A nanobody against the IS66 accessory protein TnpB

The surface that this nanobody covered had three parts: a loop bearing lysines, a short strand, and a helix where a glutamate sat among leucines. It belonged to TnpB, an accessory protein of an IS66 family insertion sequence from Cytophagales, and the chain used may be just one domain.

The target sequence was: MFGLSQRQQFFLFSQAVDMRKGFDGLSGIVQQQMGRDVCSGDVYIFLGKRLDRMKLLVWESSGFVLYYKRLEAGTFKLPKVQDHSISLTYSELSLLLEGLEVEVKYRRKRYSKTFEKV

The starting nanobody was: EVQLVESGGGLVQAGGSLRLSCAASGSTSIALFMRWYRQAPGKQRELVASIFSGKNTYYVDSVKGRFTISRDNAENTLYLQMNSLKPEDTAVYYCWDLDSGGSLREYWGQGTQVTVSS

Predicted complex (target, then binder):
């Protein structure tokens, strides 16, 4: 991902947010709800209410950068964790994103087998 | 509910080896990620190693070349082989997984103590 590196830690917020929120709104969530340093250089990740959009907020040098991704098919899943977020390494984030894209294209096979066993 | 139970901890002399195991019960799917964390006295919990889909593994620099993470999906078990142990490896070691109960939910073990004497 452009401007992101394996030296960073990634925090995926566990609640859906309004994708109309920009730098100030998302920074507020990091500070007030996640209790974290928005200027640490760590990457804060937010999913939209329809779960087809993701924003990544990071402090770089003298300003914030906001990366914005929209899925053209399928949806992300919100993590269910005790804290407000789940921490991820760069490699784990990449796998999660790859797995979600693969799951969208081949979800019938995985969900059908899981459903049949239950 | 998924329950993770660690075993294999104990007291060992520096230079020695231990193998930690983490058995998962009640799982309904294969976990996306499985991890070992550790927490030394007076320090924050830290990631030690992670294993995810296929053969992709991650290790913190301080354990690279000494520790090996592996998993056995048939037995629903996560392992950590720890060789060339040092006093600074002394900590409570925790097992963690994501999605073994579905719904992208995390699960934590209760921890197992590892003590390395000089």

Residues were numbered sequentially along each chain, with no antibody numbering scheme. Every structure and outcome here was an in silico prediction, based on how a model rated the interface, and nothing was measured.

At the start, the binder's F33 in CDR1 and F52 in CDR2 lay against the target's helix, both touching E92 and L95. The binder's R35 formed a salt bridge with E92 and a hydrogen bond to the backbone of target S87, while its S50 hydrogen bonded to E92. In CDR3, W96 and L98 rested on I86 of the target's strand, and residues 103 to 106 followed the target's loop from K77 to Q82. Each trial changed the best design so far, the incumbent, and was compared with it.

Trial 1 made the change L104A in CDR3, and the variant ranked lower. The leucine had rested against target K77 and P79, with its backbone hydrogen bonded to that of K80. With alanine, the model could not place the binder reliably. Alanine can make the same backbone bond, so the missing side-chain bulk was the likely cost.

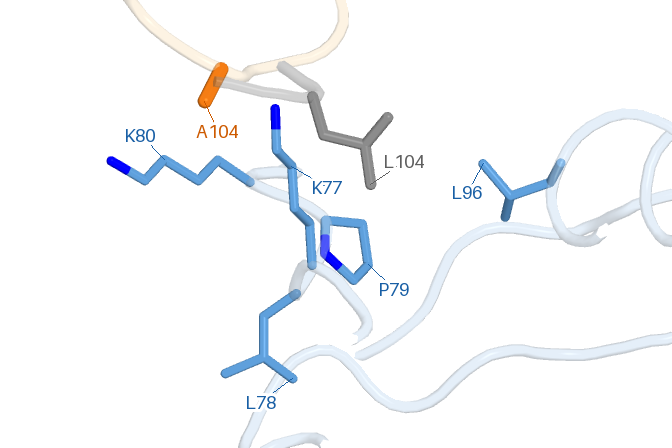
L104A on the earlier design's pose, with the old side chain in gray, the new one in orange, and target residues including K77, P79 and K80 in blue. The close-ups each come from a single predicted structure, whose polar contacts are dashed; only those that persist from model to model count as bonds in the text.

Trial 2 introduced L32F in CDR1, and the predicted effect was negative. The leucine had only grazed target L95, and the phenylalanine variant had no trustworthy pose. A rigid ring may have been hard to fit there, though so faint a contact explained little.

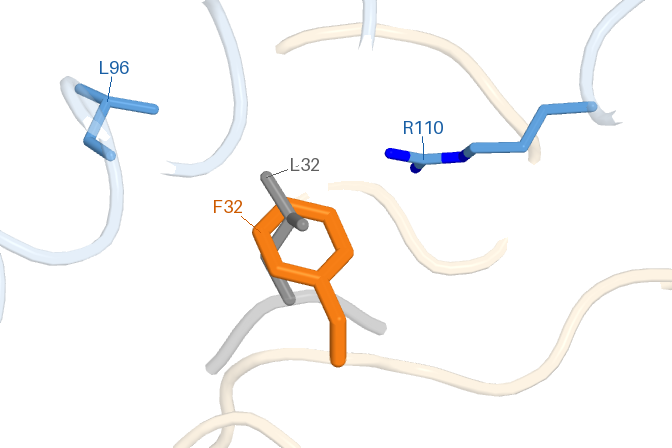
L32F on the earlier design's pose, with target L96 and R110.

Trial 3, S50T in CDR2, underperformed in silico. The serine had hydrogen bonded to target E92. Threonine keeps a hydroxyl, yet the binding mode became uncertain, which suggested that its added methyl group did not fit.

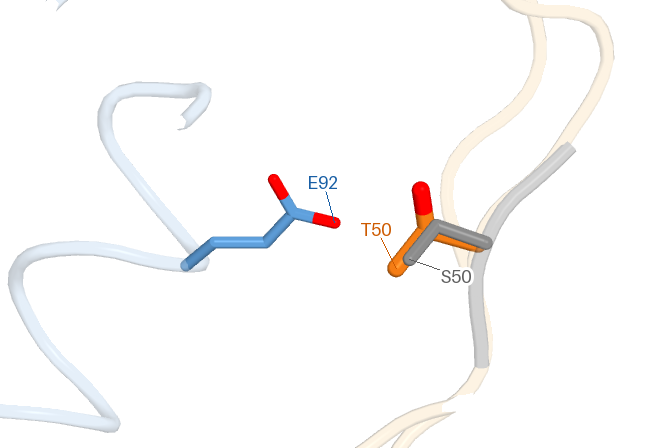
S50T on the earlier design's pose, with target E92.

Trial 4 put S50V at the same position and was computed to be unfavorable. Valine has no hydroxyl to offer target E92, and again no dependable pose emerged. Both replacements branch close to the backbone, so crowding was a plausible common cause. The starting design remained the incumbent.

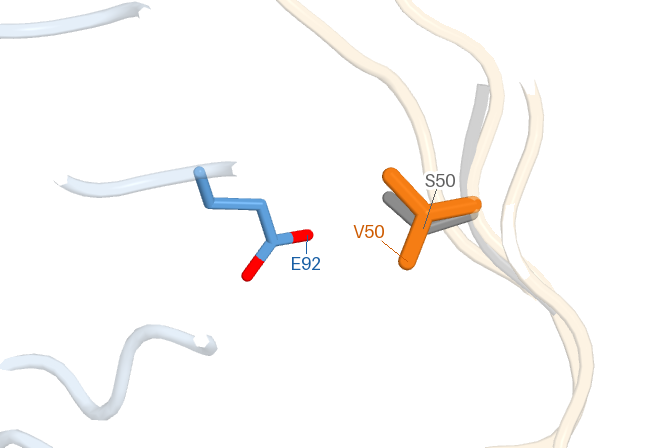
S50V on the earlier design's pose, with target E92.

In trial 5, L104W outperformed the incumbent in silico. Tryptophan kept the leucine's contacts with target K77 and P79 and the backbone bond to K80, and it also reached L96 on the helix. The pose shifted: binder F33 traded target L95 for L88, binder N56 met L95, and binder F52 left S91. Set beside the alanine result, this suggested that the site rewarded a side chain large enough to span loop and helix. W104 was carried forward.

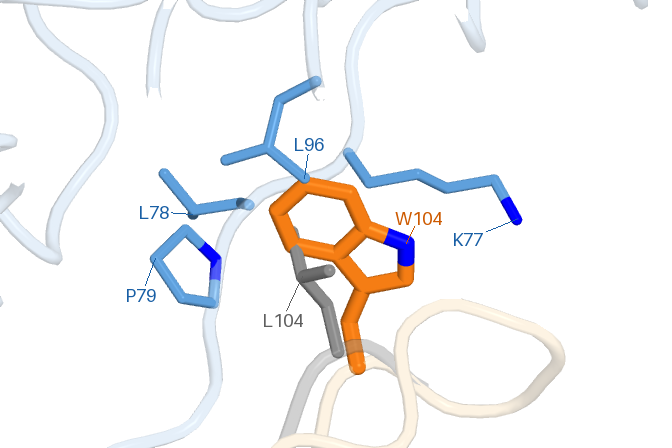
L104W, with target K77, L78, P79 and L96.

Trial 6 made the change F52T in CDR2, and the predicted effect was positive. The phenylalanine had by then been lying on target L95 and L96, whereas threonine sat against S91, E92 and L95. The binder moved again, bringing its L32 onto L95 and its F33 onto L95 and L96, at the cost of the N56 contact with L95 and the S50 hydrogen bond to E92. The smaller residue probably let CDR1 settle against the helix, and the S50 bond appeared dispensable in this pose. T52 joined the incumbent.

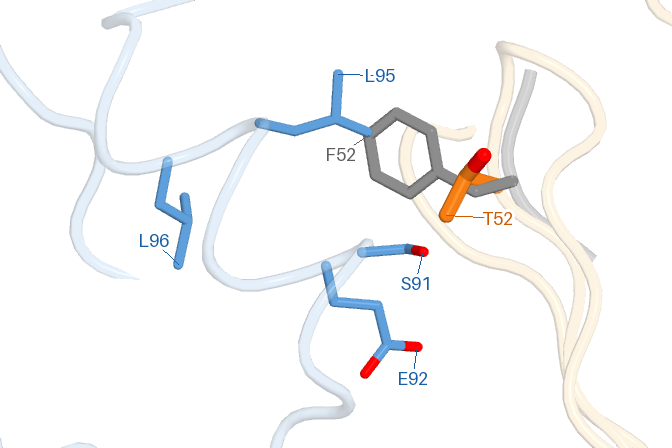
F52T, with target S91, E92, L95 and L96.

Trial 7 shortened that side chain with T52S, which ranked lower. Where threonine had fitted against target S91, E92 and L95, serine merely brushed L95. In the shifted pose, binder L32 and F33 both lost L95, and binder L98 moved from P79 to I86. The S50 bond to E92 returned and binder S103 met K80, but these did not compensate. Position 52 seemed to suit a compact residue that still had a methyl group to pack.

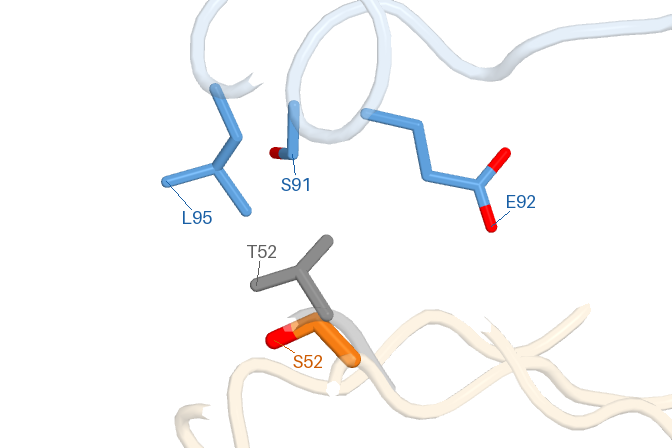
T52S, with target S91, E92 and L95.

Trial 8 combined D99P and E106L in CDR3, and the variant was expected to be a much weaker binder. D99 had made no lasting target contact, while E106 had touched target V81 and hydrogen bonded to the backbones of K80 and Q82. The model found no convincing arrangement for the variant. Proline could have distorted CDR3 and leucine could have loosened its hold on the target's loop, but the two effects were not separable.

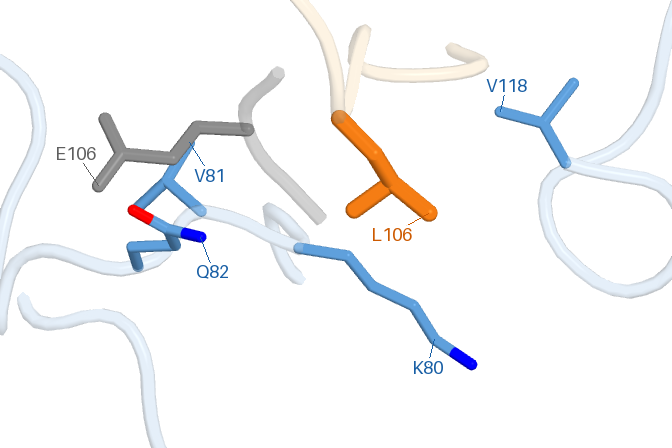
E106L, with target K80, V81, Q82 and V118.

Trial 9, I30M in CDR1, ranked about level with the incumbent. The isoleucine had no persistent partner, and methionine only skimmed the target's Y106. The position seemed too peripheral to matter much, and I30 stayed.

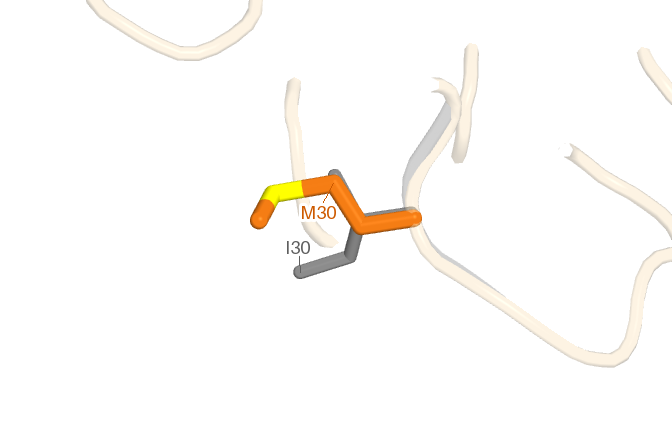
I30M, with the old binder laid onto the new pose and no target residue close enough to draw.

In trial 10, L98Q in CDR3 was computed to be strongly unfavorable. The leucine had been resting on target P79, and with glutamine the pose could no longer be assigned with confidence. An amide needs hydrogen-bonding partners, which that nonpolar patch was probably unable to supply.

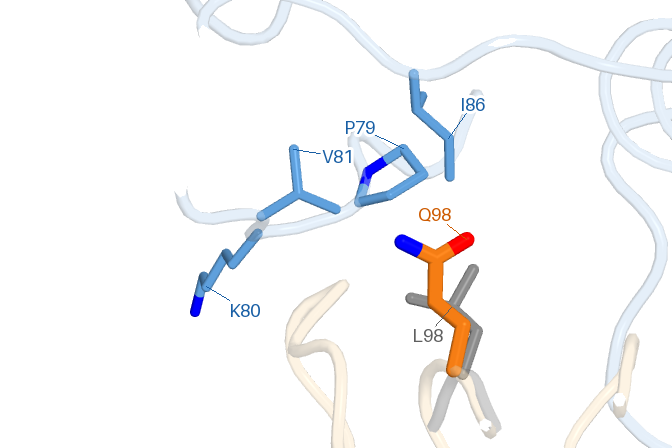
L98Q on the earlier design's pose, with target P79, K80, V81 and I86.

Trial 11 paired F33Y in CDR1 with Y58F in CDR2, and it ranked far lower. F33 had covered target E92, L95 and L96, and Y58 had leaned on target T89. The variant yielded no reliable complex. One change added a hydroxyl beside the helix's leucines and the other removed one near a threonine, and either could have been responsible.

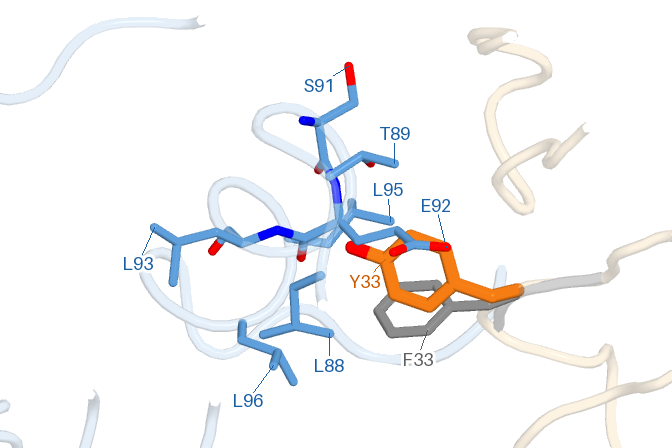
F33Y on the earlier design's pose, with target residues including E92, L95 and L96.

Trial 12 joined N56S in CDR2 with E106L, and the pair underperformed in silico. Asparagine had packed against target S91, which serine hardly reached. Leucine at 106 kept the contact with target V81 but lost the hydrogen bonds to K80 and Q82. Those losses offered a plausible explanation, although E106L was never tested alone.

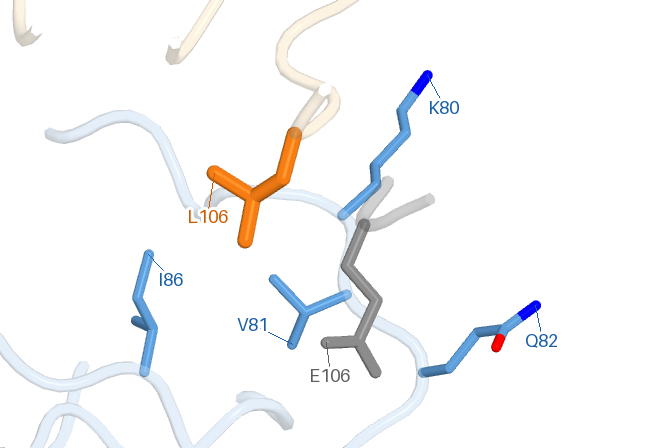
E106L, with target K80, V81, Q82 and I86.

For trial 13, N56T, the predicted effect was neutral. Threonine took over the asparagine's contact with target S91, while binder T52 lost its own contact with that serine. The amide therefore seemed unnecessary for covering S91, but the incumbent kept N56.

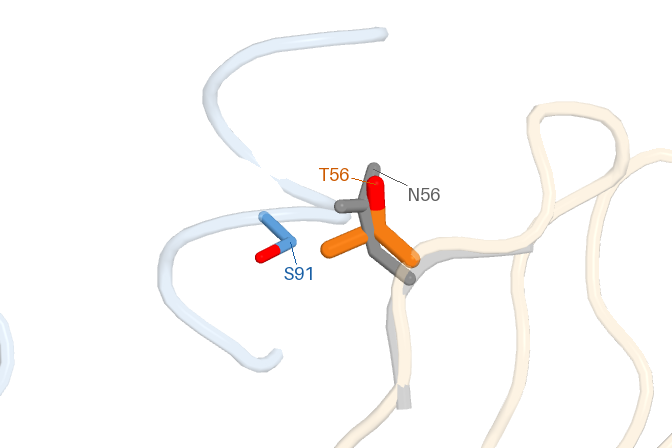
N56T, with target S91.

Trial 14 brought together F33I and W104Y, and the variant ranked higher. Isoleucine kept only target E92 from the phenylalanine's contacts, giving up L95 and L96. Tyrosine held on to target K77, P79 and the backbone bond to K80, and it exchanged L96 for L78. Elsewhere, binder S50 regained its bond to E92, while L32 left L95 and T52 left S91. Slimmer side chains may have seated better, but neither change could be credited separately. Both entered the incumbent.

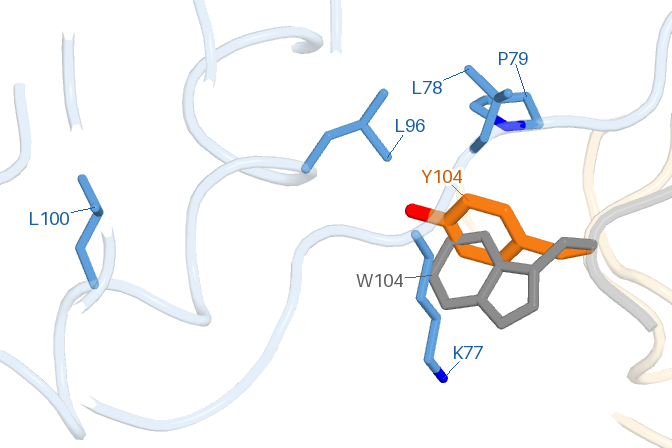
W104Y, with target K77, L78, P79, L96 and L100.

Trial 15, K55G in CDR2, left the ranking essentially unchanged. Neither lysine nor glycine held a contact with the target, which fitted a position outside the interface. K55 was retained.

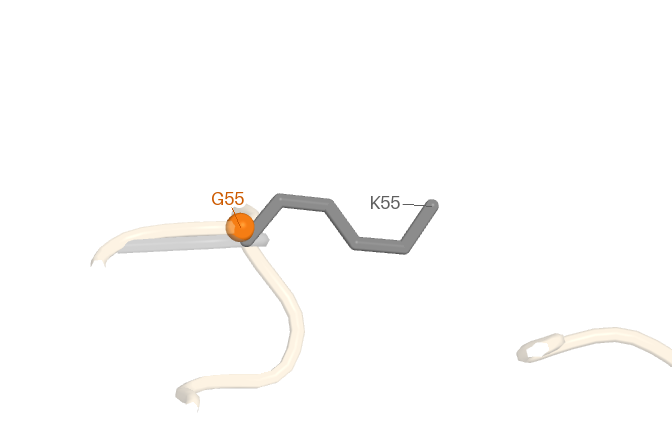
K55G, with no target residue close enough to draw.

Trial 16 changed its neighbor with G54N, which performed much like the incumbent in silico. Glycine had no regular contact, and asparagine came only just within reach of the target's L95 and E98. Such glancing contacts apparently added little, and G54 stayed.

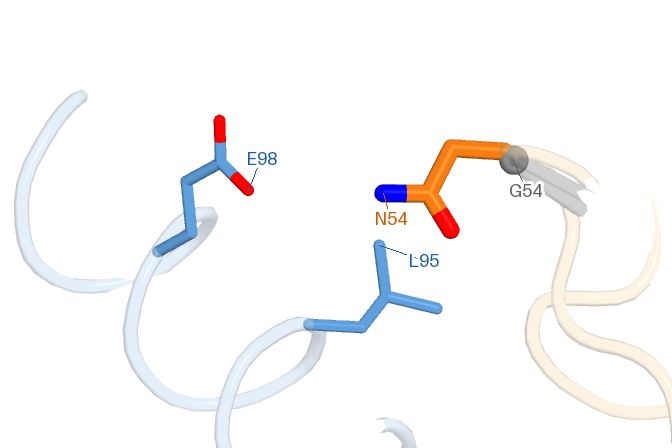
G54N, with target L95 and E98.

Trial 17 reversed a charge in CDR3 with D99R, and the variant was expected to be a stronger binder. Neither aspartate nor arginine touched the target steadily, so direct contacts did not explain it. Around the change, binder S100 gained a hydrogen bond to target K77, binder L98 moved from P79 to I86, and binder L32 met L96, while Y104 stopped packing against L78. The arginine may have acted indirectly, by reshaping CDR3. R99 was carried forward.

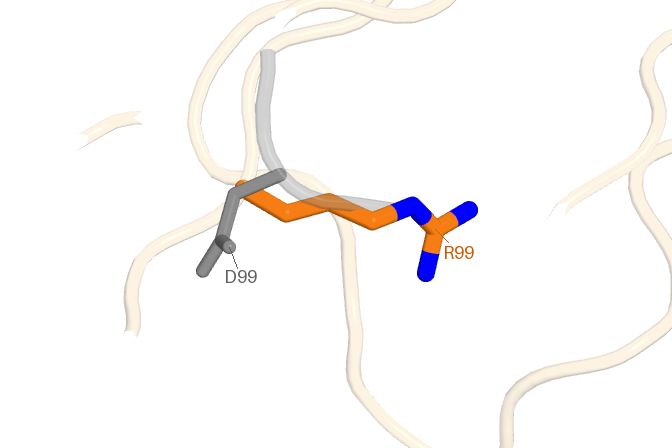
D99R, with no target residue close enough to draw.

Trial 18 combined L98F and Y104F, and the predicted effect was strongly negative. At 98, phenylalanine kept the leucine's contacts with target I86 and L96 and added P79. At 104, phenylalanine lost P79 but retained target K77, L96 and the backbone bonds to L78 and K80. The two rings may have competed for room over P79, or the tyrosine hydroxyl may have mattered, but these modest contact differences did not account for so large a drop.

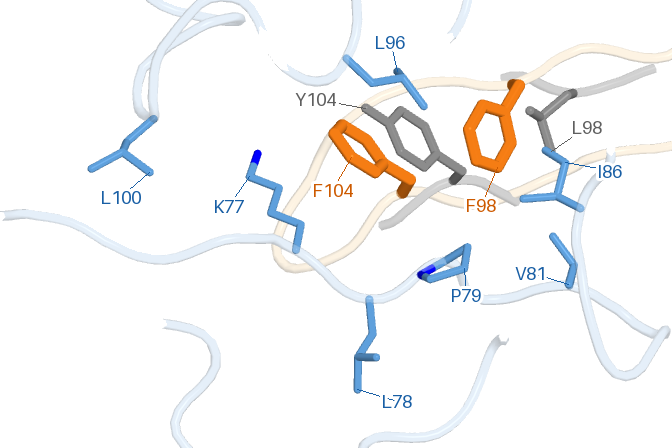
L98F and Y104F, with target residues including K77, P79, I86 and L96.

The best design overall was the incumbent from trial 17, which differed from the start by F33I, F52T, D99R and L104Y. It ranked far higher than the start, and its predicted interface was a confident one.

Its sequence was: EVQLVESGGGLVQAGGSLRLSCAASGSTSIALIMRWYRQAPGKQRELVASITSGKNTYYVDSVKGRFTISRDNAENTLYLQMNSLKPEDTAVYYCWDLRSGGSYREYWGQGTQVTVSS

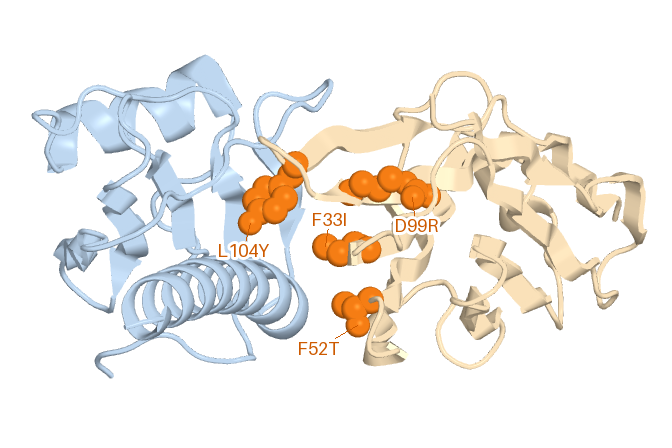
The final complex, with the target in pale blue, the binder in pale orange, and side chains that differ from the start as orange spheres.

So what did this target want from a binder? Along its loop, the predictions favored a large aromatic residue at binder position 104, tyrosine in the best design, covering target K77, P79 and L96 while its backbone paired with L78 and K80. Binder S100 and G101 hydrogen bonded to K77, R105 lay against K80, and E106 touched V81 and bonded to the backbone of Q82. Arginine was preferred to aspartate at binder position 99, despite having no steady contact. On the strand, target I86 was met by the nonpolar W96 and L98 of the binder.

At the helix, the favored arrangement surrounded target E92 with the binder's R35 for a salt bridge, a small unbranched serine at 50, isoleucine at 33 and a compact threonine at 52, which also reached L95. Binder L32, N56 and Y58 completed the cover over target L96, S91 and T89, while the changes tried at binder positions 30, 54 and 55 made little difference.

The predictions argued against alanine at binder position 104, glutamine at 98, phenylalanine at 32, threonine or valine at 50, and serine or the original phenylalanine at 52. They also disfavored F33Y with Y58F, L98F with Y104F, and E106L with either D99P or N56S, though those warnings applied only to the pairs.